# Reshaping a nanobody against a helix-turn-helix regulator

The surface this nanobody covers has two parts: a helical patch rich in nonpolar side chains and, beside it, a strand whose backbone is available for hydrogen bonding. It belongs to a helix-turn-helix transcriptional regulator from Terriglobia, and the sequence used may be just one domain of that protein.

Target: MTVPIQRDIYPNLKLRIYTSGLRQNRMAKMLGIDEAHLSKIINGFREPSEDLRARIAELLHCDSAWLFHKVFVTEESPVMDSELRPPSK

Starting nanobody: QVQLVESGGGLVQPGGSLRLSCAASGFTISDGVMAWFRQAPGKEREGVSWLYAVLRLKTYVDSVKDRFTISRHNANNTVYLQMNMLKPEDTAIYYCAAGSLSDVPSFRSIKYYWGQGTQVTVSS

Predicted structure:
């Protein structure tokens, strides 16, 4: 049983990591931090230091302000989203 | 070639509702970021809502949170914006935007393909 995401996170960071193909364990090793620390940053449970933000941005070849734009997000729900189907006729 | 066609705009009284549609061709909506932007007269174009399809996440600018709902229907390659409790300040041209993940090499911003827009006017 999982609770839908409804919190402030960094969706651009998640998006860039998704498109990069980098595994989190490899990324954490390259940053010199443990995987749990990186996972908490990615999912919005821990704030990265300014130094760590810069190192993540350099690793991902991205603008730091774009990556760490914090936004309230919600999960897409199949039930809620299916109620907005196109008019059948 | 990417084409985005918005529909569903119109004139509505304050407190009313409208549903905008964005039919996409040449772009698969489940592979990217779909968004709604709006531009009011004399103002800069601003983001309204984003659907991060590959992440299954969505977000809204604070001014429309709890009133607007972004959604999609993958089989028809269409994105929707349900707009409830409309206010005069929501009056704008509404644009559908599509951001391809394969077209974002610089990662300073998502690069969007744009529709032509649909007018929404909220007036008594």
């Amino acid at each position: 049983m999982t609770v839908p995401i409804q919190r402030d996170i960094y969706p651009n960071l998640k998006l860039r990591i998704y498109t990069s193909g980098l595994r989190q364990n490899r990324m954490a090793k390259m940053l010199g931090i443990d995987e749990a620390h990186l996972s908490k940053i990615i999912n919005g449970f821990r704030e990265p230091s300014e130094d760590l933000r810069a190192r993540i941005a350099e690793l991902l070849h991205c603008d730091s302000a774009w990556l760490f734009h914090k936004v309230f997000v919600t999960e897409e729900s199949p039930v809620m989203d299916s109620e907005l189907r196109p008019p059948s006729k | 070639q990417v084409q985005l066609v918005e529909s569903g705009g119109g004139l509505v009284q304050p407190g009313g509702s409208l549903r905008l549609s964005c039919a996409a061709s040449g772009f698969t909506i489940s592979d990217g970021v779909m968004a709604w932007f709006r531009q009011a007269p004399g103002k800069e174009r601003e983001g309204v809502s984003w659907l991060y399809a590959v992440l299954r996440l969505k977000t809204y600018v604070d001014s429309v949170k709890d009133r607007f709902t972004i959604s999609r229907h993958n089989a028809n390659n269409t994105v929707y914006l349900q707009m409830n409790m409309l206010k005069p300040e929501d009056t704008a041209i509404y644009y559908c935007a599509a951001g391809s993940l394969s077209d974002v090499p610089s990662f300073r911003s998502i690069k969007y393909y744009w529709g032509q827009g649909t007018q929404v006017t909220v007036s008594s």

Residues are numbered sequentially along each chain, not by an antibody scheme. The structures and the effects on binding all come from a computer model, with nothing measured in the lab.

At the start, the binder's CDR2 loop runs along the target strand, making backbone hydrogen bonds to Thr74 and Glu76. CDR3 lies over the helical patch around target Leu15 and Trp66. Each variant is built on, and compared with, the best design so far, called the template.

Variant 1. I110M is predicted to be tolerated, with no real gain, so the template stays. In CDR3, Ile110 rests against target Leu15 and Trp66, whereas the more flexible methionine only grazes them. That looser fit appears to cost little.

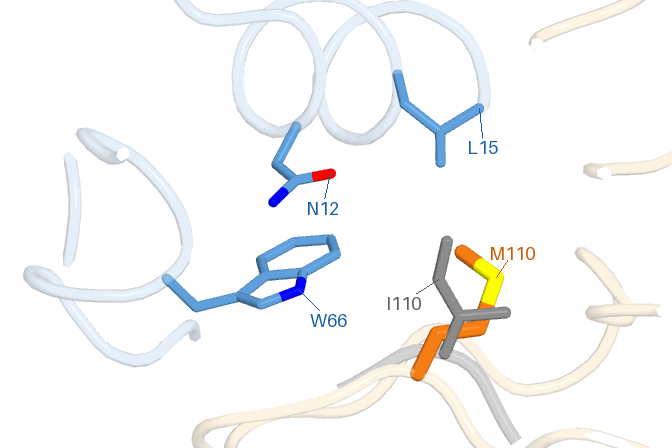
I110M beside target Asn12, Leu15 and Trp66, with the old side chain in gray, the new one in orange and target residues in blue. Dashes in these pictures mark polar contacts in a single prediction; the text follows the consensus of the predictions, so the two can differ.

Variant 2. V33Y scores below the template and is dropped. Both the valine and the tyrosine at this CDR1 position contact target Leu15, so the contacts alone do not explain the loss. The much larger ring may be awkward to fit here.

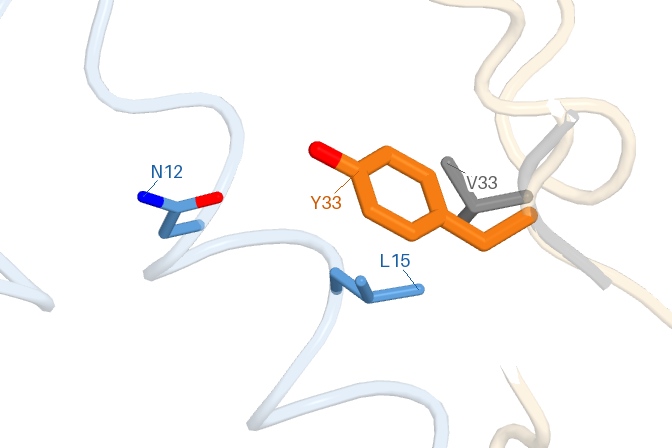
V33Y with target Asn12 and Leu15.

Variant 3. Y52V/S109H is predicted to be severely damaging and is discarded. In the template, Tyr52 of CDR2 lies against target Pro11, and Ser109 of CDR3 brushes target Trp66. The model cannot place this variant with confidence, leaving no new contacts to interpret. Losing an aromatic ring against proline is a plausible cause, but so is the added bulk of histidine.

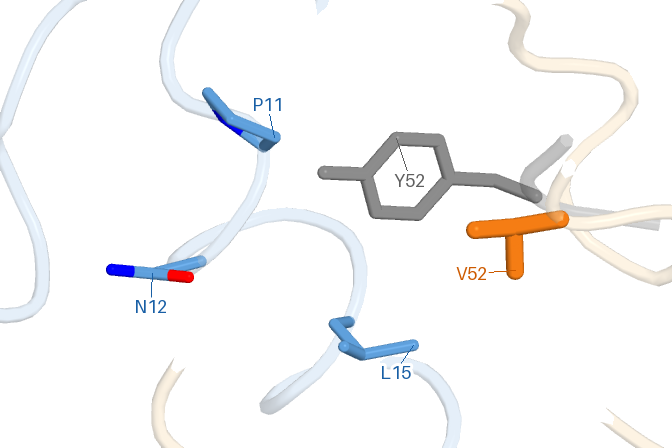
Y52V with target Pro11, Asn12 and Leu15.

Variant 4. K58L/I110M scores above the template and replaces it. Leu58 in CDR2 keeps the backbone hydrogen bond to target Thr74 and adds packing against Glu76, probably on the carbon portion of that side chain. Met110 sits against target Trp66 but gives up Leu15, while binder Arg108 gains contact with target His61 and Cys62. Since I110M alone made no difference, the leucine is the likelier source of the gain.

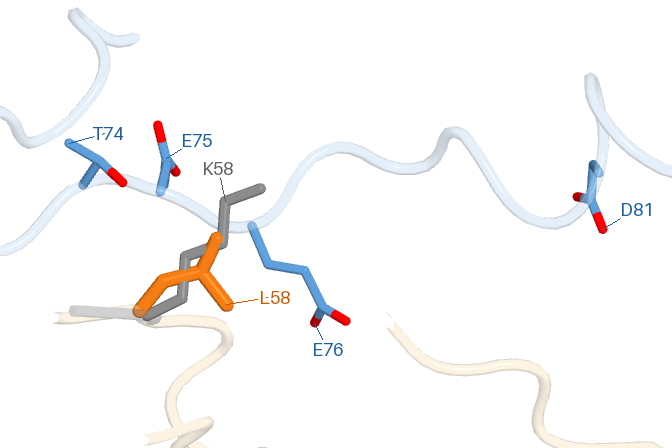
K58L with target Thr74, Glu75, Glu76 and Asp81.

Variant 5. Y52M/L55W is far less likely to bind, by the model, and is set aside. Met52 loses the tyrosine's contact with target Pro11 and only skims Val73. Trp55, also in CDR2, meets the same target residues as the leucine did: Lys14, Leu15 and Tyr18. The whole binder shifts, however, and several other contacts go. The missing tyrosine, the bulky tryptophan or both could be responsible.

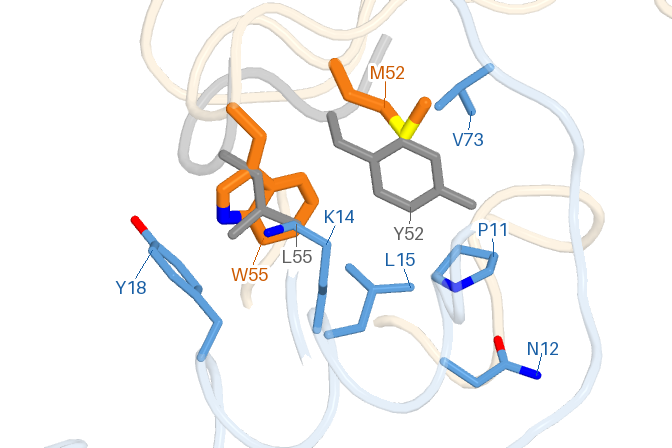
Y52M/L55W with target Pro11, Asn12, Lys14, Leu15, Tyr18 and Val73.

Variant 6. L58K/R108K scores below the template, which is kept. Returning to lysine at 58 removes the packing on target Glu76. In CDR3, Arg108 lies against target His61 and Cys62 and holds Asp63 through both a backbone hydrogen bond and a salt bridge. Lys108 has the same charge but makes only glancing contact with target Asp63 and Trp66. Both sites lose contacts, so the blame cannot be divided.

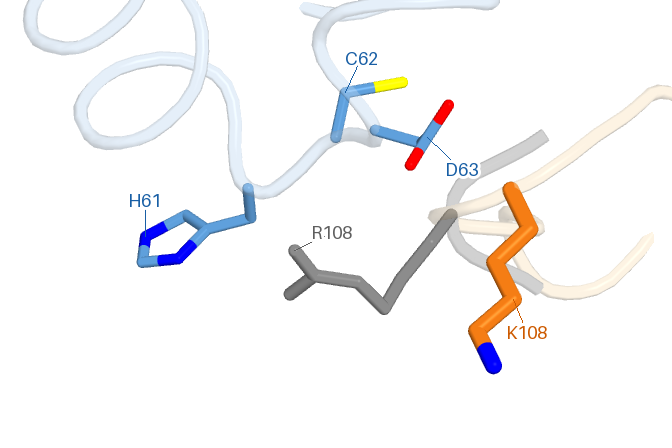
R108K with target His61, Cys62 and Asp63.

Variant 7. R108I is predicted to be advantageous and becomes the template. The salt bridge to target Asp63 disappears. Instead, isoleucine nestles against target Arg16 and Cys62, and its backbone hydrogen bond goes to His61. Neighboring binder Phe107 also gains contact with Cys62. This site seems to value a compact nonpolar fit over charge pairing, perhaps partly because an exposed salt bridge must compete with water.

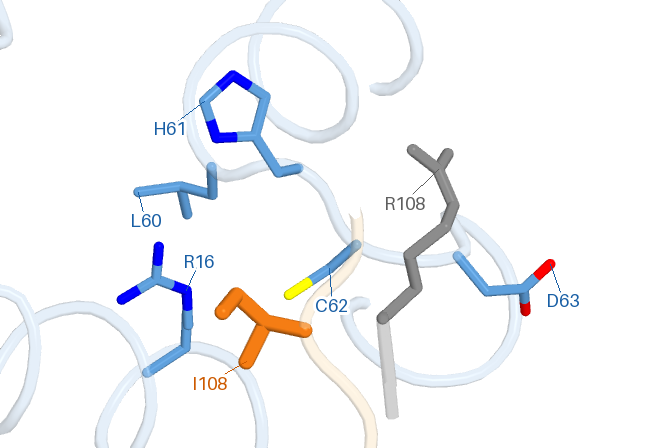
R108I with target Arg16, Leu60, His61, Cys62 and Asp63.

Variant 8. T59A/F107P is more likely to bind, by the model, and both replacements are carried forward. In CDR2, Thr59 touches target Val71 and Val73 and hydrogen-bonds to the backbone of Phe72. Alanine keeps only Val71, but binder Tyr60 now forms a backbone hydrogen bond with Phe72, and binder Trp50 reaches target His69. In CDR3, the change to proline moves the contact from target Cys62 and Asp63 to His61 and Cys62. A smaller residue may let the strands pair more fully, and proline may stiffen its loop, though neither is tested alone. The gain comes despite binder Asp62 approaching the like-charged target Asp8.

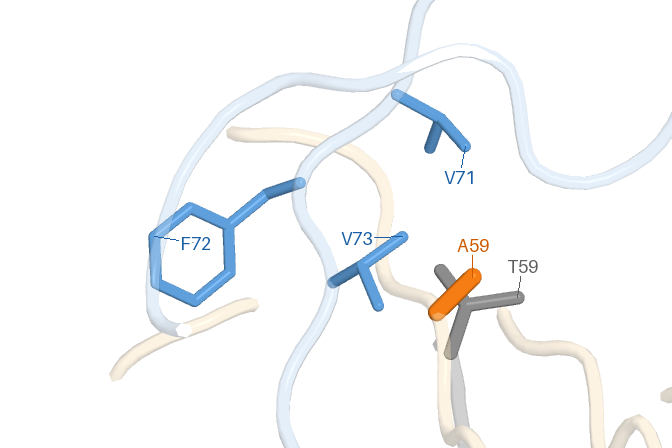
T59A with target Val71, Phe72 and Val73.

Variant 9. S30K/S106D scores level with the template and is not adopted. Position 30 in CDR1 has no lasting contact with the target as either residue. In CDR3, Asp106 preserves the serine's hydrogen bond to target His61 and also leans on that residue, while binder Pro107 slides from His61 to Asp63. The result looks like an even trade.

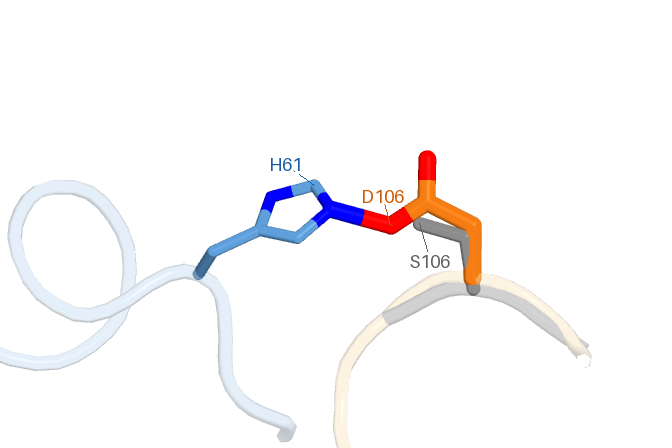
S106D with target His61.

Variant 10. L57K is predicted to be damaging and is not kept. Leu57 in CDR2 lies against target Val73 and Glu75. Lysine forms a salt bridge with Glu75 and reaches Ile9 and Lys14 as well as Val73, while binder Ser106 and Pro107 lose hold of target His61. Placing a positive charge among nonpolar groups and next to another lysine may cost more than the salt bridge returns.

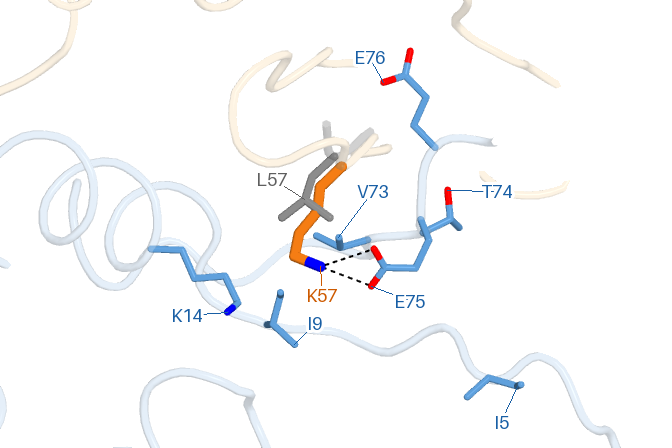
L57K with target Ile5, Ile9, Lys14, Val73, Thr74, Glu75 and Glu76.

Variant 11. L58V/P107H leaves the prediction about where it was, and the template stands. Val58 retains the backbone bond to target Thr74 and packs against both Thr74 and Glu76, so a smaller branched side chain seems able to do the leucine's job. His107 has only a faint touch on target His61 and Asp63, and the hydrogen bond from binder Ser106 to His61 goes.

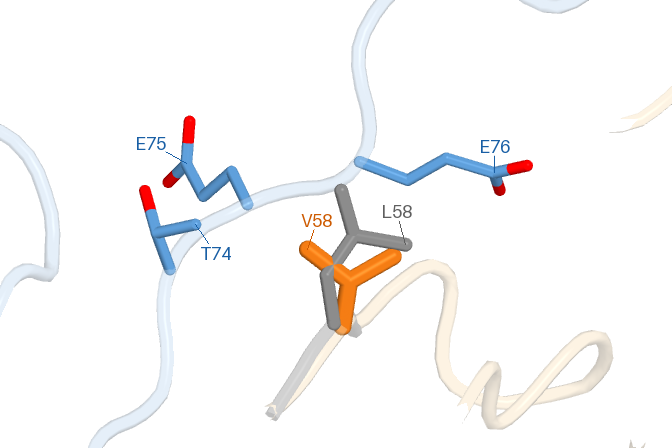
L58V with target Thr74, Glu75 and Glu76.

Variant 12. L57F is predicted to be tolerated but does not displace the template. The ring keeps target Val73, leaves Glu75 and extends to Ile5, Ile9 and Lys14. These are much the same neighbors that lysine met, which supports the idea that charge was the trouble there. The wider reach brings no evident advantage.

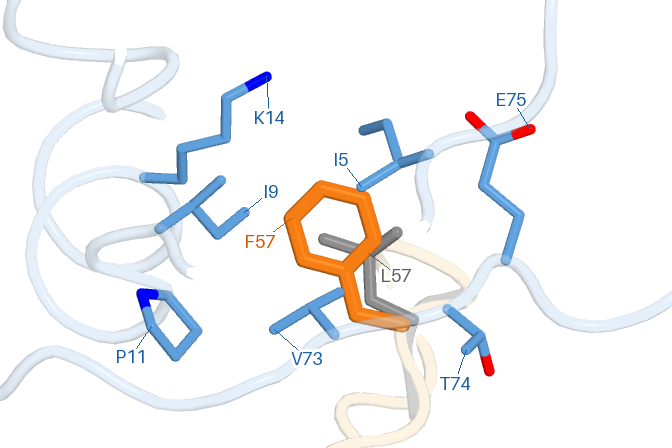
L57F with target Ile5, Ile9, Pro11, Lys14, Val73, Thr74 and Glu75.

Variant 13. R56K/S106K scores about the same as the template and is left behind. Position 56 in CDR2 bonds to target Glu76 through its backbone, which lysine supplies just as arginine does. Lys106 gives up the hydrogen bond to target His61 and finds no stable partner, suggesting that this bond is dispensable.

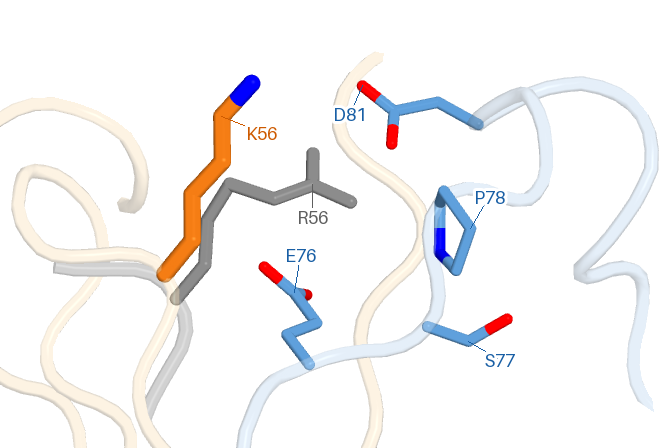
R56K with target Glu76, Ser77, Pro78 and Asp81.

Variant 14. S30G is predicted to be neutral, and the template keeps its serine. Neither residue makes a persistent contact with the target, so removing the side chain takes nothing obvious from the interface.

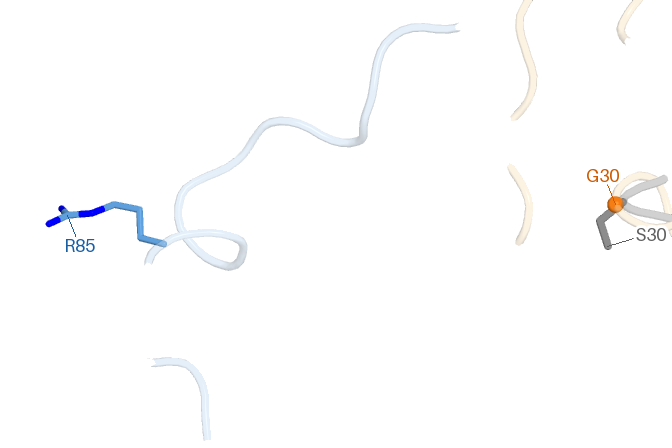
S30G with target Arg85.

Variant 15. L51H/L57I is about as likely to bind, by the model, as the template, which remains in place. Leu51 in CDR2 hardly reaches target Glu76, whereas histidine rests against it and adds a hydrogen bond. Ile57 exchanges target Val73 and Glu75 for Pro11. CDR3 also picks up contacts with target Asp63 and Trp66, yet these additions yield no net benefit.

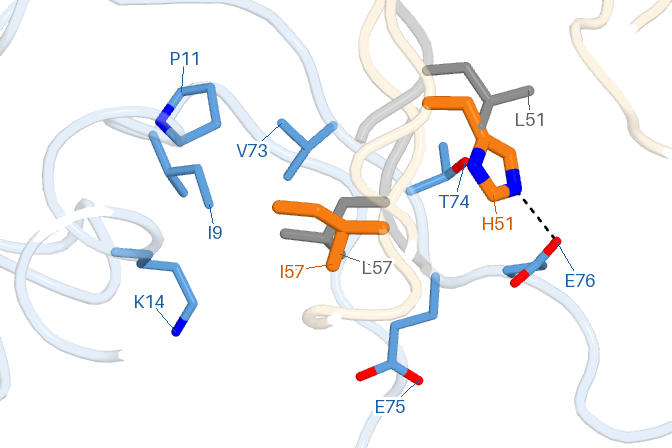
L51H/L57I with target Ile9, Pro11, Lys14, Val73, Thr74, Glu75 and Glu76.

Variant 16. A59F/I108L scores below the template and is dropped. Leu108 reproduces the isoleucine's contacts with target Arg16, His61 and Cys62. Phe59 adds target Pro11 and Val73 to Val71, but the Tyr60 backbone bond to target Phe72 and the Trp50 contact with target His69 both vanish. Those two appeared in the variant that introduced Ala59, so the ring may be wedging the strands apart, although the leucine cannot be ruled out.

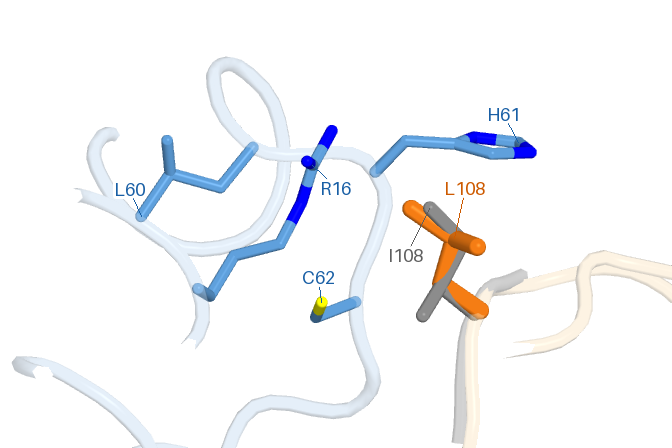
I108L with target Arg16, Leu60, His61 and Cys62.

Variant 17. S30T scores on a par with the template and is not taken up. Threonine adds a methyl group to this CDR1 side chain but, like serine, finds no regular partner on the target.

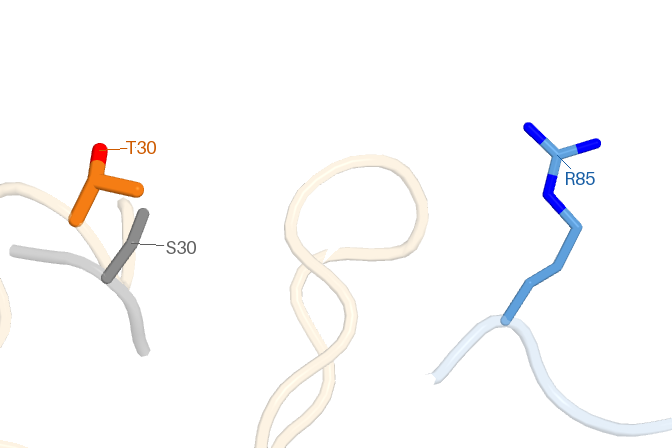
S30T with target Arg85.

Variant 18. S30E/R56N is predicted to be tolerated, leaving the template unchanged. Glu30 makes no steady contact with the target. Asn56 keeps the backbone hydrogen bond to target Glu76 despite being shorter and uncharged, so the positive charge at 56 appears unnecessary.

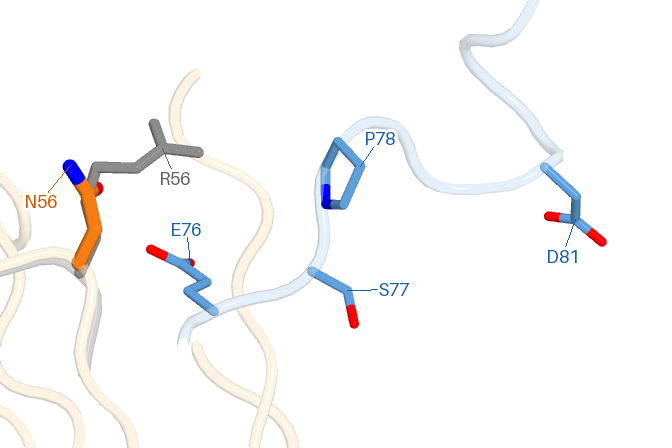
R56N with target Glu76, Ser77, Pro78 and Asp81.

Variant 19. L57H/L58G scores far below the template and is discarded. The two leucines cover target Val73, Glu75 and Glu76, with the backbone of 58 bonded to Thr74. Without them, the model finds no reliable binding arrangement. Histidine is more polar, and glycine both removes packing and tends to destabilize strands, so either could undermine this pairing.

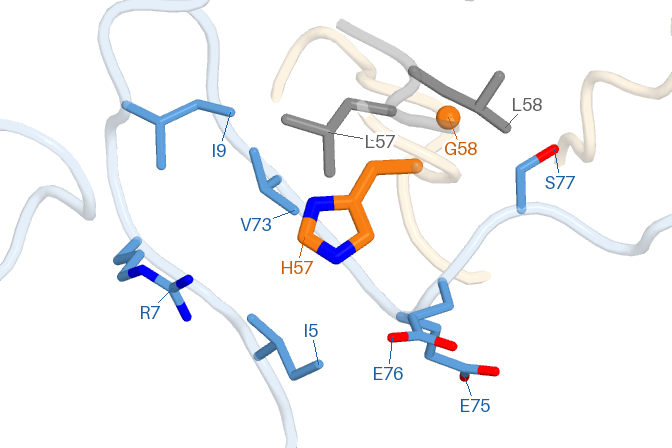
L57H/L58G with target Ile5, Arg7, Ile9, Val73, Glu75, Glu76 and Ser77.

The best design overall is variant 8, which carries K58L/T59A/F107P/R108I/I110M. It scores far above the starting nanobody, and the model is confident in its interface.

Final nanobody: QVQLVESGGGLVQPGGSLRLSCAASGFTISDGVMAWFRQAPGKEREGVSWLYAVLRLLAYVDSVKDRFTISRHNANNTVYLQMNMLKPEDTAIYYCAAGSLSDVPSPISMKYYWGQGTQVTVSS

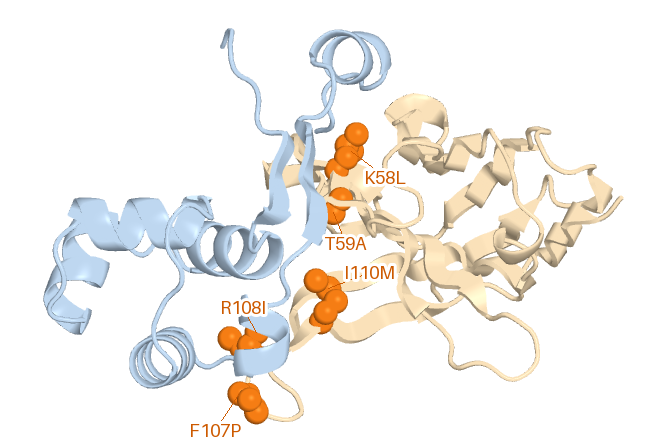
The final complex, with the target in pale blue, the binder in pale orange and side chains that differ from the start as orange spheres.

## What this target wants from a binder

Along the target strand, the predictions favor backbone pairing from binder positions 56, 58 and 60 to target Glu76, Thr74 and Phe72. The side chain at 56 can vary. Position 57 suits a nonpolar residue such as leucine or phenylalanine, and 58 a branched nonpolar one. A small residue looks preferable at 59, though it only ever changed alongside another position.

On the helices, the favored design keeps binder Tyr52 against target Pro11, Asn12 and Leu15, with Leu55 and Leu101 also covering Leu15. Isoleucine at 108, fitted against target Arg16, His61 and Cys62, is the clearest single predicted gain. Pro107 sits beside it, and Met110 covers target Trp66. Positions 30 and 106 accept varied side chains.

The predictions argue against tyrosine at 33 and lysine at 57. With less certainty, because the replacements came in pairs, they also discourage removing Tyr52, adding bulk at 55 or 59, and combining histidine at 57 with glycine at 58. Overall, they favor paired backbones and well-fitted nonpolar side chains over extra salt bridges or sheer size.